# Fitting a nanobody to a helical face of TusE

A helical protein surface that mixes oily and polar side chains poses a double problem: a binder must cover the nonpolar groups while leaving the polar ones either hydrogen-bonded or open to water. Here the surface belongs to the sulfurtransferase TusE, and the binder is a nanobody. All structures are modelled, so every effect on binding is a prediction rather than a measurement.

Target sequence: MEFNGTEISTDAQGYLTHLQDWSEALAGEIARREGITLSEAHWQVIHFVRAFYLQYNTSPAVRMLVKAMAQAYGEEKGNSRYLFRLFPEGPAKQATKIAGLPKPVKCL

Starting nanobody: EVQLVESGGGLVQPGRSLTLSCAASGFTVKDYATGWYRQAPGKQRELVAAILGSFINYADSVKGRFTISRDNAKNSIYLQMNSLRPEDTALYYCAAGDVPTLKRYWGQGTQVTVSS

The predicted pose of the binder on its target:
């Protein structure tokens, strides 16, 4: 994909191939291509998913994301309805892509 | 510059307790993904316990025996290890991850040996 005059390498599904290319500015462009305007609520989830990746070397599946968000931020932010409202095409898929992380190669 | 300095390791008998400490500088521990890892000789480094915001997770092998905590005022992370077993013998590392860059930082490690 092109971003700020630079070609950013992605796979066929739009996931970054070089994790070090990620920035918060690039996250905004990835989100725009997903039909999402990032709010503070979106950023909370995106930063959480990146931190999860740092600990476990994988992105969380939707069930784990819901549970971990509930433990971290309470049930009002740790439920499927809330997360699908932020990421209508799948919170784990869209949050991982916008967070610039690889799609999971193993179930978590 | 990011630094992590572990302390509190030693030789202890099975069933006893140790507290490991990790003093961090160059970053604020509450803003990083932090945790404890361990590596026994001939084995892969494994996650022991992690803190991410208010979320705390433990390896199954240490649940109920180990407790991770964070002291934001001292910029430090702790691992309380109770009911120690010989299989807990390892070099224990404090780790921190920078969320925007995904860069991980490691301490030098502190040895814990559990033996009769």

Numbering runs sequentially along each chain, without an antibody scheme. Among the nanobody's binding loops, CDR1 initially meets target Leu54 and Gln55, CDR2 covers a patch that includes target Phe48, Phe52 and Tyr56, and CDR3 lies along target Arg50 and Leu54. Each mutant is made from the incumbent, the best nanobody so far, and compared with it.

## Thr101 to Glu and Arg104 to Lys

In CDR3, Thr101 grazes target Arg50, while Arg104 rests on target Leu54 and hydrogen-bonds to its backbone and to target Asn57. With Glu and Lys in their places, predicted binding is weaker. No reliable pose emerges. Lysine may fail to reproduce arginine's hydrogen bonds, but either change could be responsible.

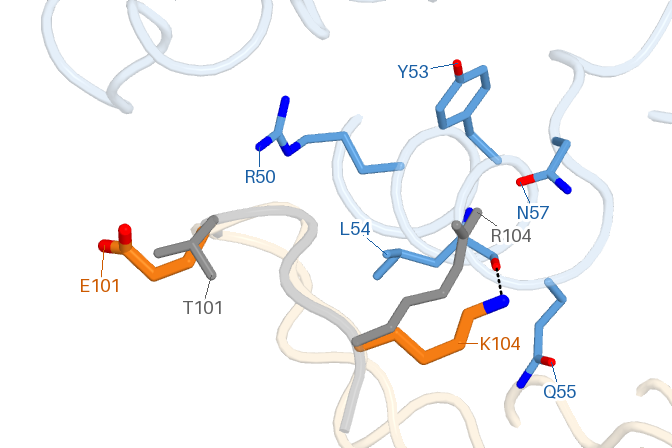
Thr101 to Glu and Arg104 to Lys near target Arg50, Leu54 and Asn57, with old side chains gray, new ones orange and target residues blue. Here and below, any dashes link polar atoms that lie close in one sampled model; the discussion ignores those that don't recur across predictions.

## Val99 to Tyr and Thr101 to Trp

Binder Val99 lies against target His47, Arg50, Ala51 and Leu54, with a backbone hydrogen bond to Arg50, which binder Thr101 also brushes. Changing them to Tyr and Trp makes predicted binding much weaker. The placement is uncertain, though two large rings plausibly overcrowd this stretch of helix.

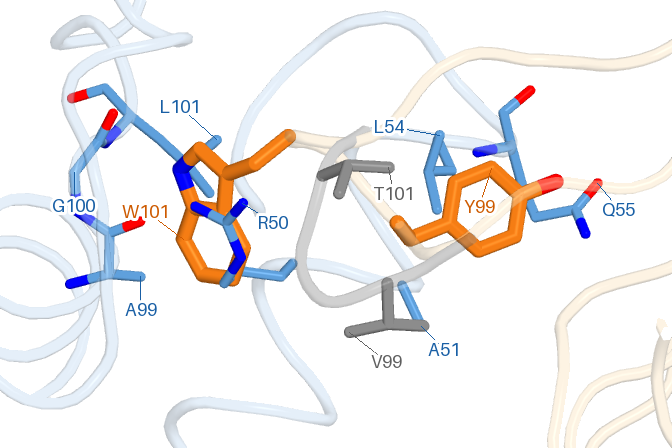
Val99 to Tyr and Thr101 to Trp, laid onto the incumbent's pose beside target Arg50, Ala51 and Leu54.

## Gly97 to Ile

Gly97 of CDR3, in faint contact with target Leu54, becomes Ile. Predicted binding is weaker. Without a dependable pose, one can only suspect that a branched side chain lacks room or strains the loop.

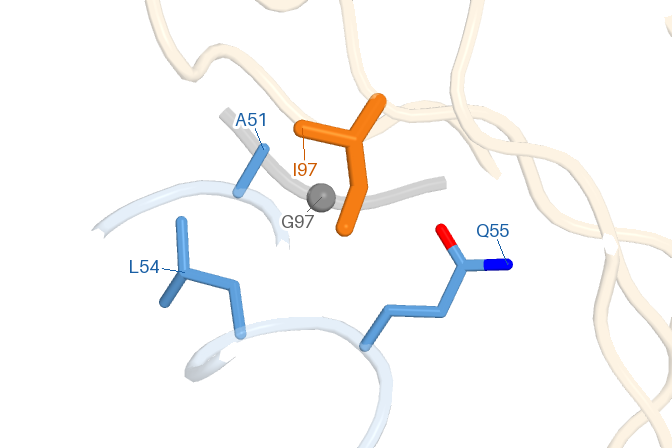
Gly97 to Ile, with target Ala51, Leu54 and Gln55.

## Ala33 to Thr and Val99 to Tyr

Thr replaces Ala33 of CDR1, which touches target Leu54 and Gln55, and Tyr replaces Val99, which sits against target Arg50 and its neighbors. Predicted binding weakens, and the complex is poorly defined. Both mutants carrying Tyr99 lose ground, hinting at excess bulk, but neither isolates that change.

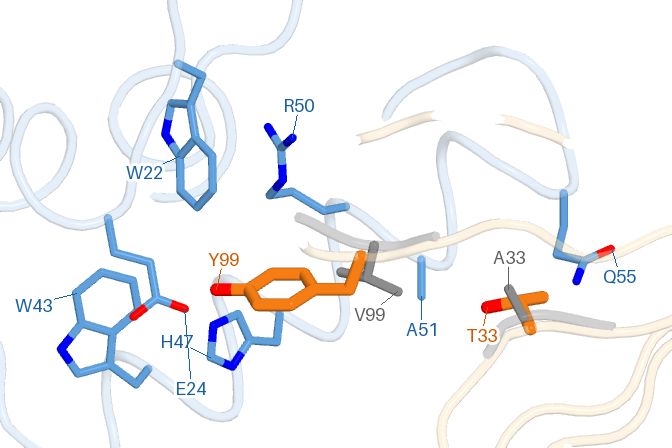
Ala33 to Thr and Val99 to Tyr, overlaid on the incumbent's pose near target His47, Arg50 and Gln55.

## Ser54 to Arg

Ser54 of CDR2 rests against target Ala72. With Arg here, predicted binding is far weaker. The nanobody finds no trustworthy placement, so contacts cannot explain the loss.

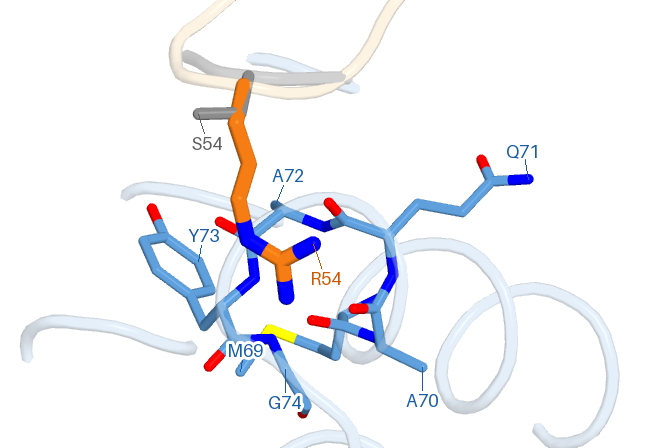
Ser54 to Arg, superimposed on the incumbent's pose near target Gln71, Ala72 and Tyr73.

## Lys103 to Arg and Arg104 to Tyr

Binder Lys103, which skims target Leu54, becomes Arg, and Arg104, hydrogen-bonded to target Leu54 and Asn57, becomes Tyr. Predicted binding is much weaker. The pose is unresolved; losing the hydrogen-bond donors of Arg104 is a plausible cause, though the changes are not separated.

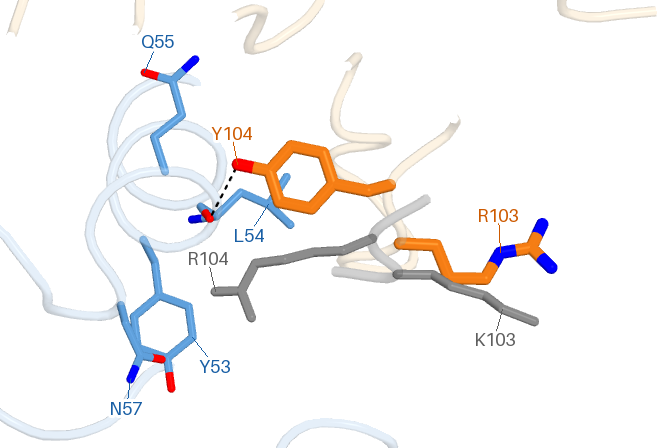
Lys103 to Arg and Arg104 to Tyr, with target Tyr53, Leu54 and Asn57.

## Leu102 to Ala

Leu102 of CDR3 nestles among target Leu19, Arg50, Tyr53 and Leu54. Shortening it to Ala leaves predicted binding far weaker. No convincing pose remains, suggesting that the leucine serves as a hydrophobic anchor.

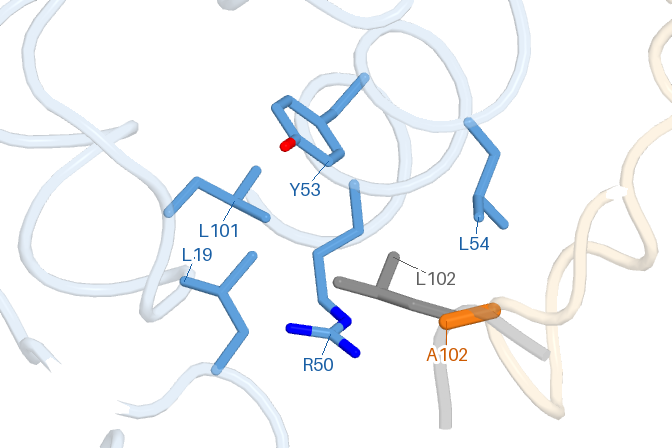
Leu102 to Ala, among target Leu19, Arg50, Tyr53 and Leu54.

## Gly97 to Glu

Glu replaces binder Gly97, at the edge of target Leu54. Predicted binding is much weaker, with no reliable geometry. Glutamate may add the cost of stripping water from a charge to the crowding suspected for isoleucine.

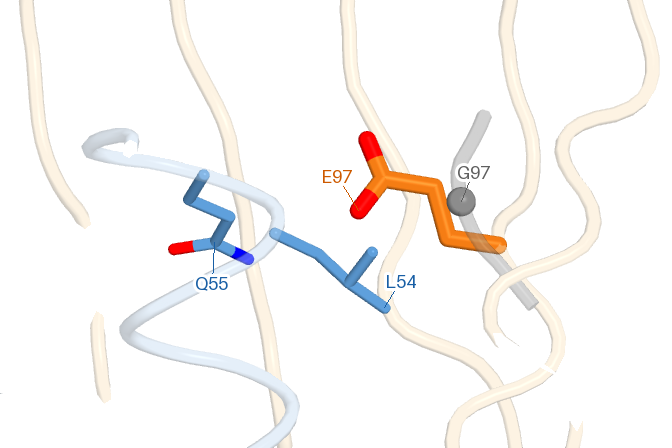
Gly97 to Glu, beside target Leu54 and Gln55.

## Ser54 to Arg and Phe55 to Tyr

Binder Ser54, against target Ala72, becomes Arg, while Phe55, against target Tyr56, Ala68 and Gln71, becomes Tyr. Predicted binding is stronger, and this mutant becomes the incumbent.

Arg54 keeps the contact with target Ala72 and hydrogen-bonds to its backbone. Tyr55 lies against target Phe48, Ala68, Gln71 and Ala72, while binder Ala33 loses its backbone hydrogen bond to target Gln55. Since Arg54 alone is unfavorable, Tyr55 makes the difference here, perhaps by reseating the loop. Whether arginine adds anything is untested.

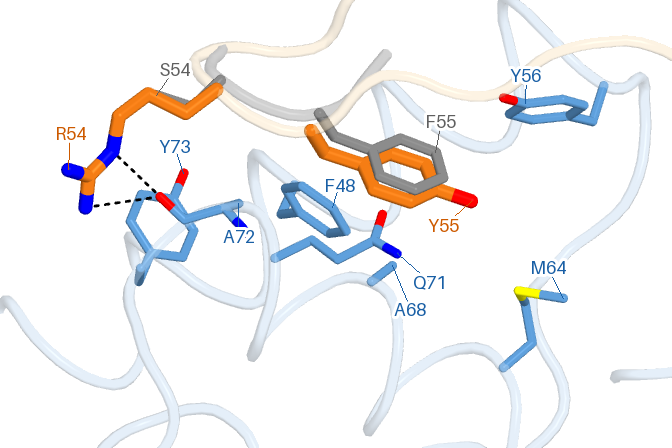
Ser54 to Arg and Phe55 to Tyr, with target Phe48, Ala68, Gln71 and Ala72.

## Leu52 to Tyr and Gly53 to Val

In CDR2, Leu52 touches target Phe48, Ala51, Phe52 and Gln55, whereas Gly53 has no consistent partner. Changing them to Tyr and Val strengthens predicted binding, and both are carried forward. Tyr52 covers target Phe48 and Ala51, and Val53 reaches target Tyr73. Burying more of this aromatic patch may explain the gain, which belongs to the pair.

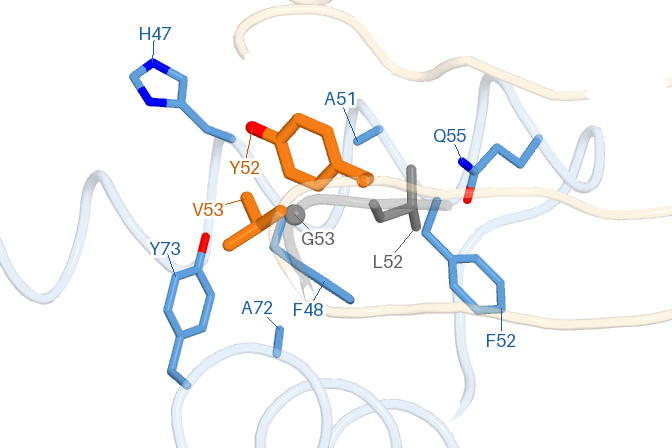
Leu52 to Tyr and Gly53 to Val, with target Phe48, Ala51 and Tyr73.

## Gly97 to Gln

Binder Gly97, still only grazing target Leu54, becomes Gln. Predicted binding is far weaker. Gln97 presses against that leucine, but binder Ala33 loses its hold on target Ala51, Leu54 and Gln55. The added side chain appears to wedge CDR1 away from the helix.

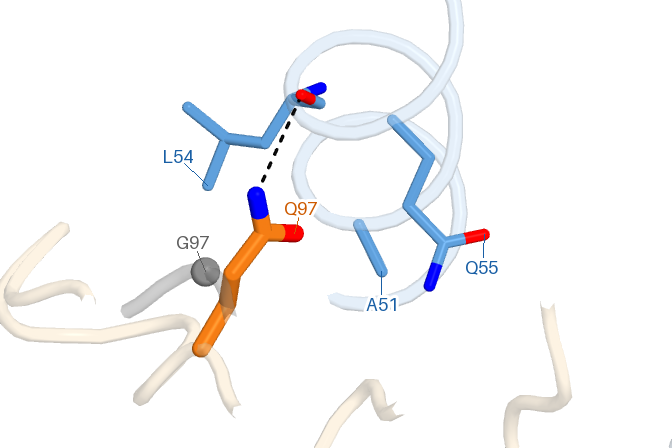
Gly97 to Gln, near target Ala51, Leu54 and Gln55.

## Val99 to Leu and Leu102 to Ile

Binder Val99 contacts target His47, Arg50 and Ala51, and Leu102 contacts target Leu19, Arg50, Tyr53 and Leu54. With Leu and Ile respectively, predicted binding is much weaker. The nanobody adopts a different pose, with Leu99 on target Phe48, Phe52, Ala68 and Gln71, and Ile102 on target Met64 and Lys67. Both changes preserve hydrophobicity, so the original fit probably depends on shape.

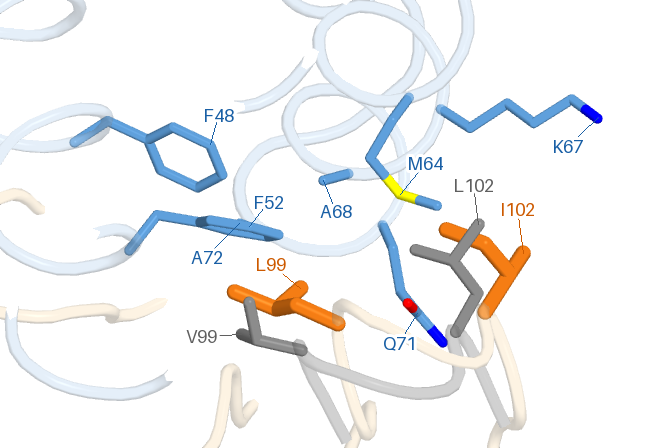
Val99 to Leu and Leu102 to Ile, with the incumbent laid onto the new pose near target Phe48, Phe52 and Met64.

## Ala50 to Asn

Ala50 of CDR2, which touches target Gln55, becomes Asn. Predicted binding is essentially unchanged, and the incumbent stays. Asn50 keeps that contact and hydrogen-bonds to target Tyr56, but the binder's framework Tyr37 loses its bond to the backbone of target Gln55. Gain and loss may cancel.

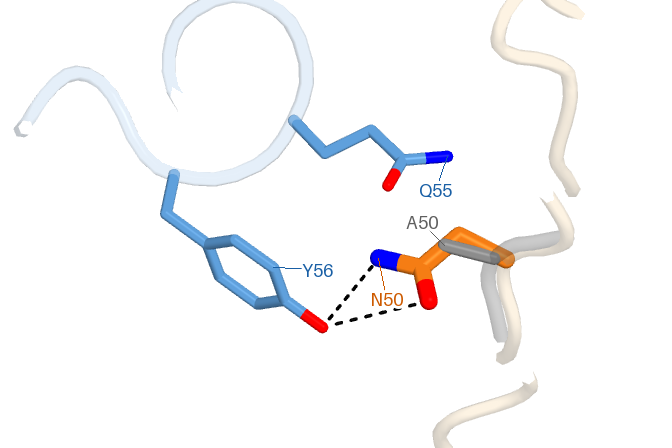
Ala50 to Asn, with target Gln55 and Tyr56.

## Val53 to Gly and Gly97 to Leu

Binder Val53, against target Tyr73, reverts to Gly, and Gly97, beside target Leu54, becomes Leu. Predicted binding is weaker. Position 53 loses its contact, and Leu97 meets target Leu54 and Gln55 while binder Ala33 again loses its packing. Either loss could contribute.

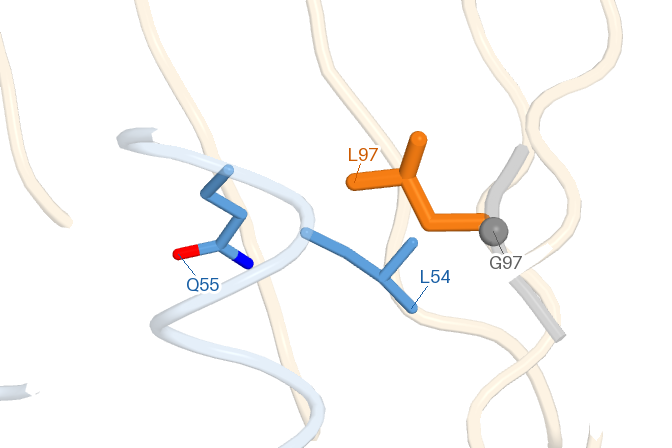
Gly97 to Leu, beside target Leu54 and Gln55.

## Tyr52 to Val and Arg104 to Val

Binder Tyr52 covers target Phe48 and Ala51, while Arg104 hydrogen-bonds to target Asn57 and the backbone of target Tyr53 and Leu54. With Val at both positions, predicted binding is far weaker. Val52 retains its partners and adds target Phe52 and Gln55, but Val104 scarcely reaches target Leu54. The missing Arg104 bonds seem the likelier cause, although binder Arg54 also loses its bond to target Ala72.

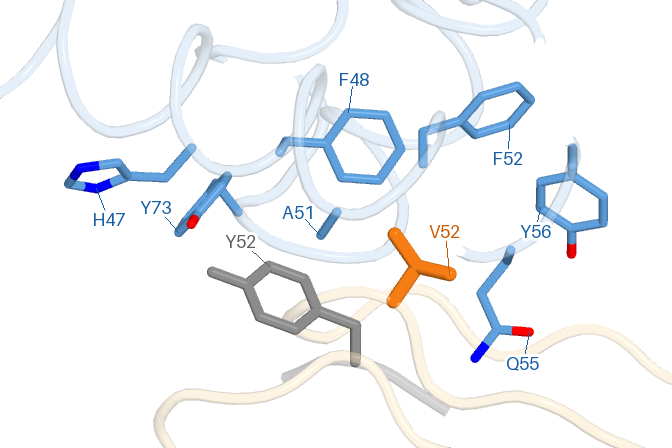
Tyr52 to Val, with target Phe48, Ala51, Phe52 and Gln55.

## Leu102 to Asp

Asp replaces binder Leu102 amid target Leu19, Arg50, Tyr53 and Leu54. Predicted binding is much weaker. Asp102 forms a salt bridge with target Arg50 and still touches Leu54, but leaves Leu19 and Tyr53, and binder Arg104 loses its bond to target Asn57. An ion pair apparently cannot repay the lost nonpolar burial.

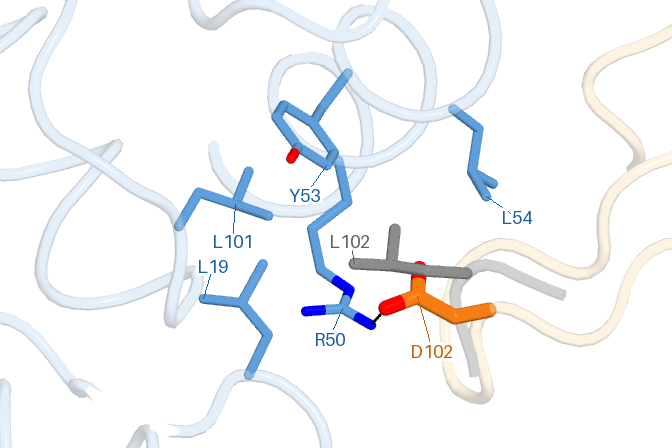
Leu102 to Asp, among target Leu19, Arg50, Tyr53 and Leu54.

## Pro100 to Arg

Pro100 of CDR3 makes a backbone hydrogen bond to target Arg50. Changing it to Arg gives stronger predicted binding and a new incumbent. Arg100 keeps that bond and adds a salt bridge to target Glu24. This pairing seems to outweigh losses elsewhere: binder Tyr37 and Ile51 no longer hydrogen-bond to target Gln55, and Leu102 slips off target Leu19.

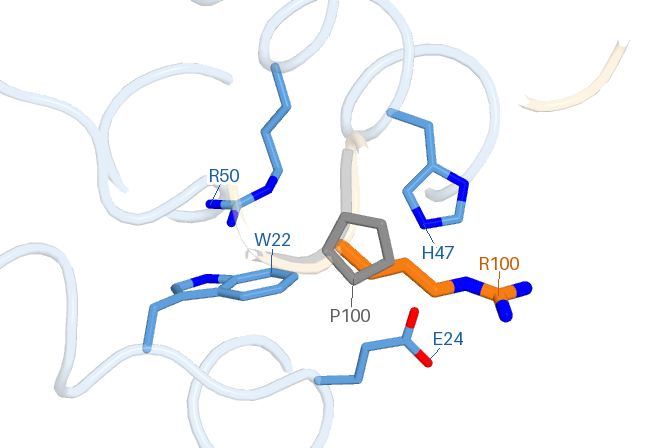
Pro100 to Arg, with target Glu24 and Arg50.

## Tyr55 to Phe and Ile56 to Thr

Binder Tyr55 now contacts target Phe48, Phe52, Ala68 and Gln71 and hydrogen-bonds to target Tyr56; binder Ile56 bonds through its backbone to target Gln71. With Phe and Thr, predicted binding is about the same, and neither is kept. Phe55 loses the hydrogen bond and trades target Phe52 for Met64, while Thr56 bonds to target Gln71. The tyrosine hydroxyl may be dispensable in this setting, unless threonine compensates.

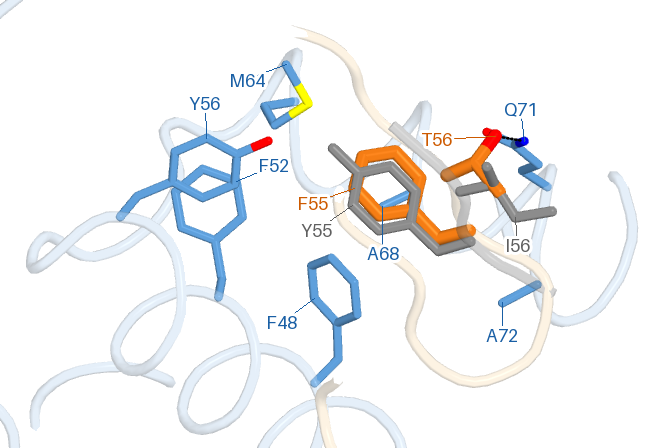
Tyr55 to Phe and Ile56 to Thr, near target Phe48, Tyr56, Met64 and Gln71.

## Leu102 to Ala alongside Arg100

Binder Leu102, now against target Arg50, Tyr53, Leu54 and Leu101, is shortened to Ala. Predicted binding is weaker. Ala102 only brushes target Arg50 and Leu54, and binder Arg100 loses its backbone bond to that arginine. Leucine probably both fills this hollow and steadies the loop.

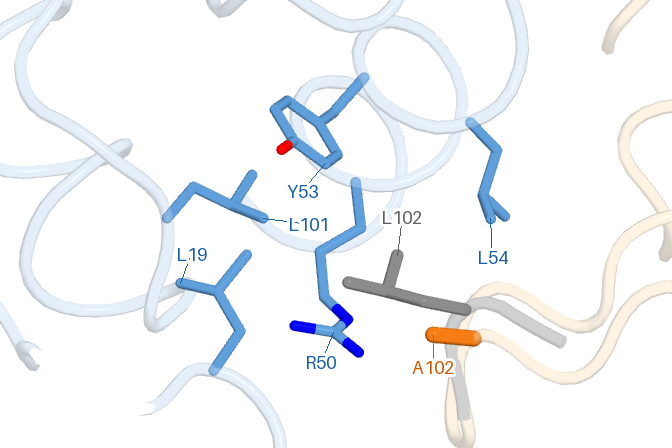
Leu102 to Ala, with target Arg50, Tyr53, Leu54 and Leu101.

## The resulting design

The best design combines Leu52 to Tyr, Gly53 to Val, Ser54 to Arg, Phe55 to Tyr and Pro100 to Arg. Its predicted binding is far stronger than the starting nanobody's, and its interface is modelled with confidence.

Final nanobody: EVQLVESGGGLVQPGRSLTLSCAASGFTVKDYATGWYRQAPGKQRELVAAIYVRYINYADSVKGRFTISRDNAKNSIYLQMNSLRPEDTALYYCAAGDVRTLKRYWGQGTQVTVSS

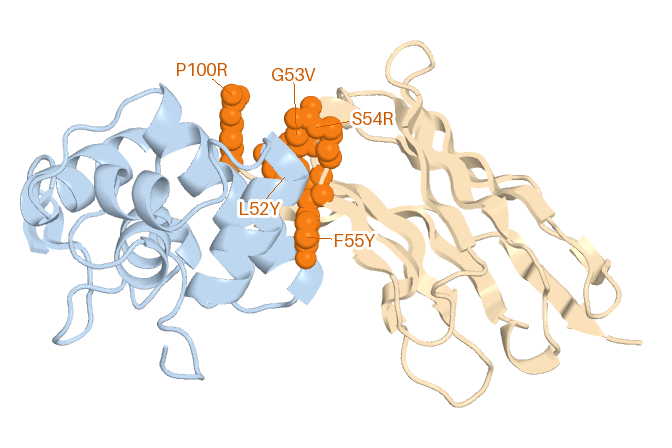
The final complex, with TusE pale blue, the nanobody pale orange and side chains that differ from the start as orange spheres.

## What TusE asks of a binder

In CDR2, the predictions favor nonpolar cover for the patch around target Phe48 and Tyr73: Tyr52 together with Val53, and an aromatic ring at 55. Binder Arg54 reaches the backbone of target Ala72, but its value depends on its neighbors.

In CDR3, they favor compact Val99 and hydrophobic Leu102 against the helix bearing target Arg50, a positive charge at 100 facing target Glu24, and Arg104 donating hydrogen bonds to target Asn57 and the nearby backbone. The case for Val99 and Arg104 rests on paired changes only.

The predictions disfavor every side chain tried at binder position 97, where glycine seems to let Ala33 reach the target. They also argue against shrinking or charging Leu102 and against adding bulk at 99. A new contact is a poor bargain here when it displaces close packing around target Leu54.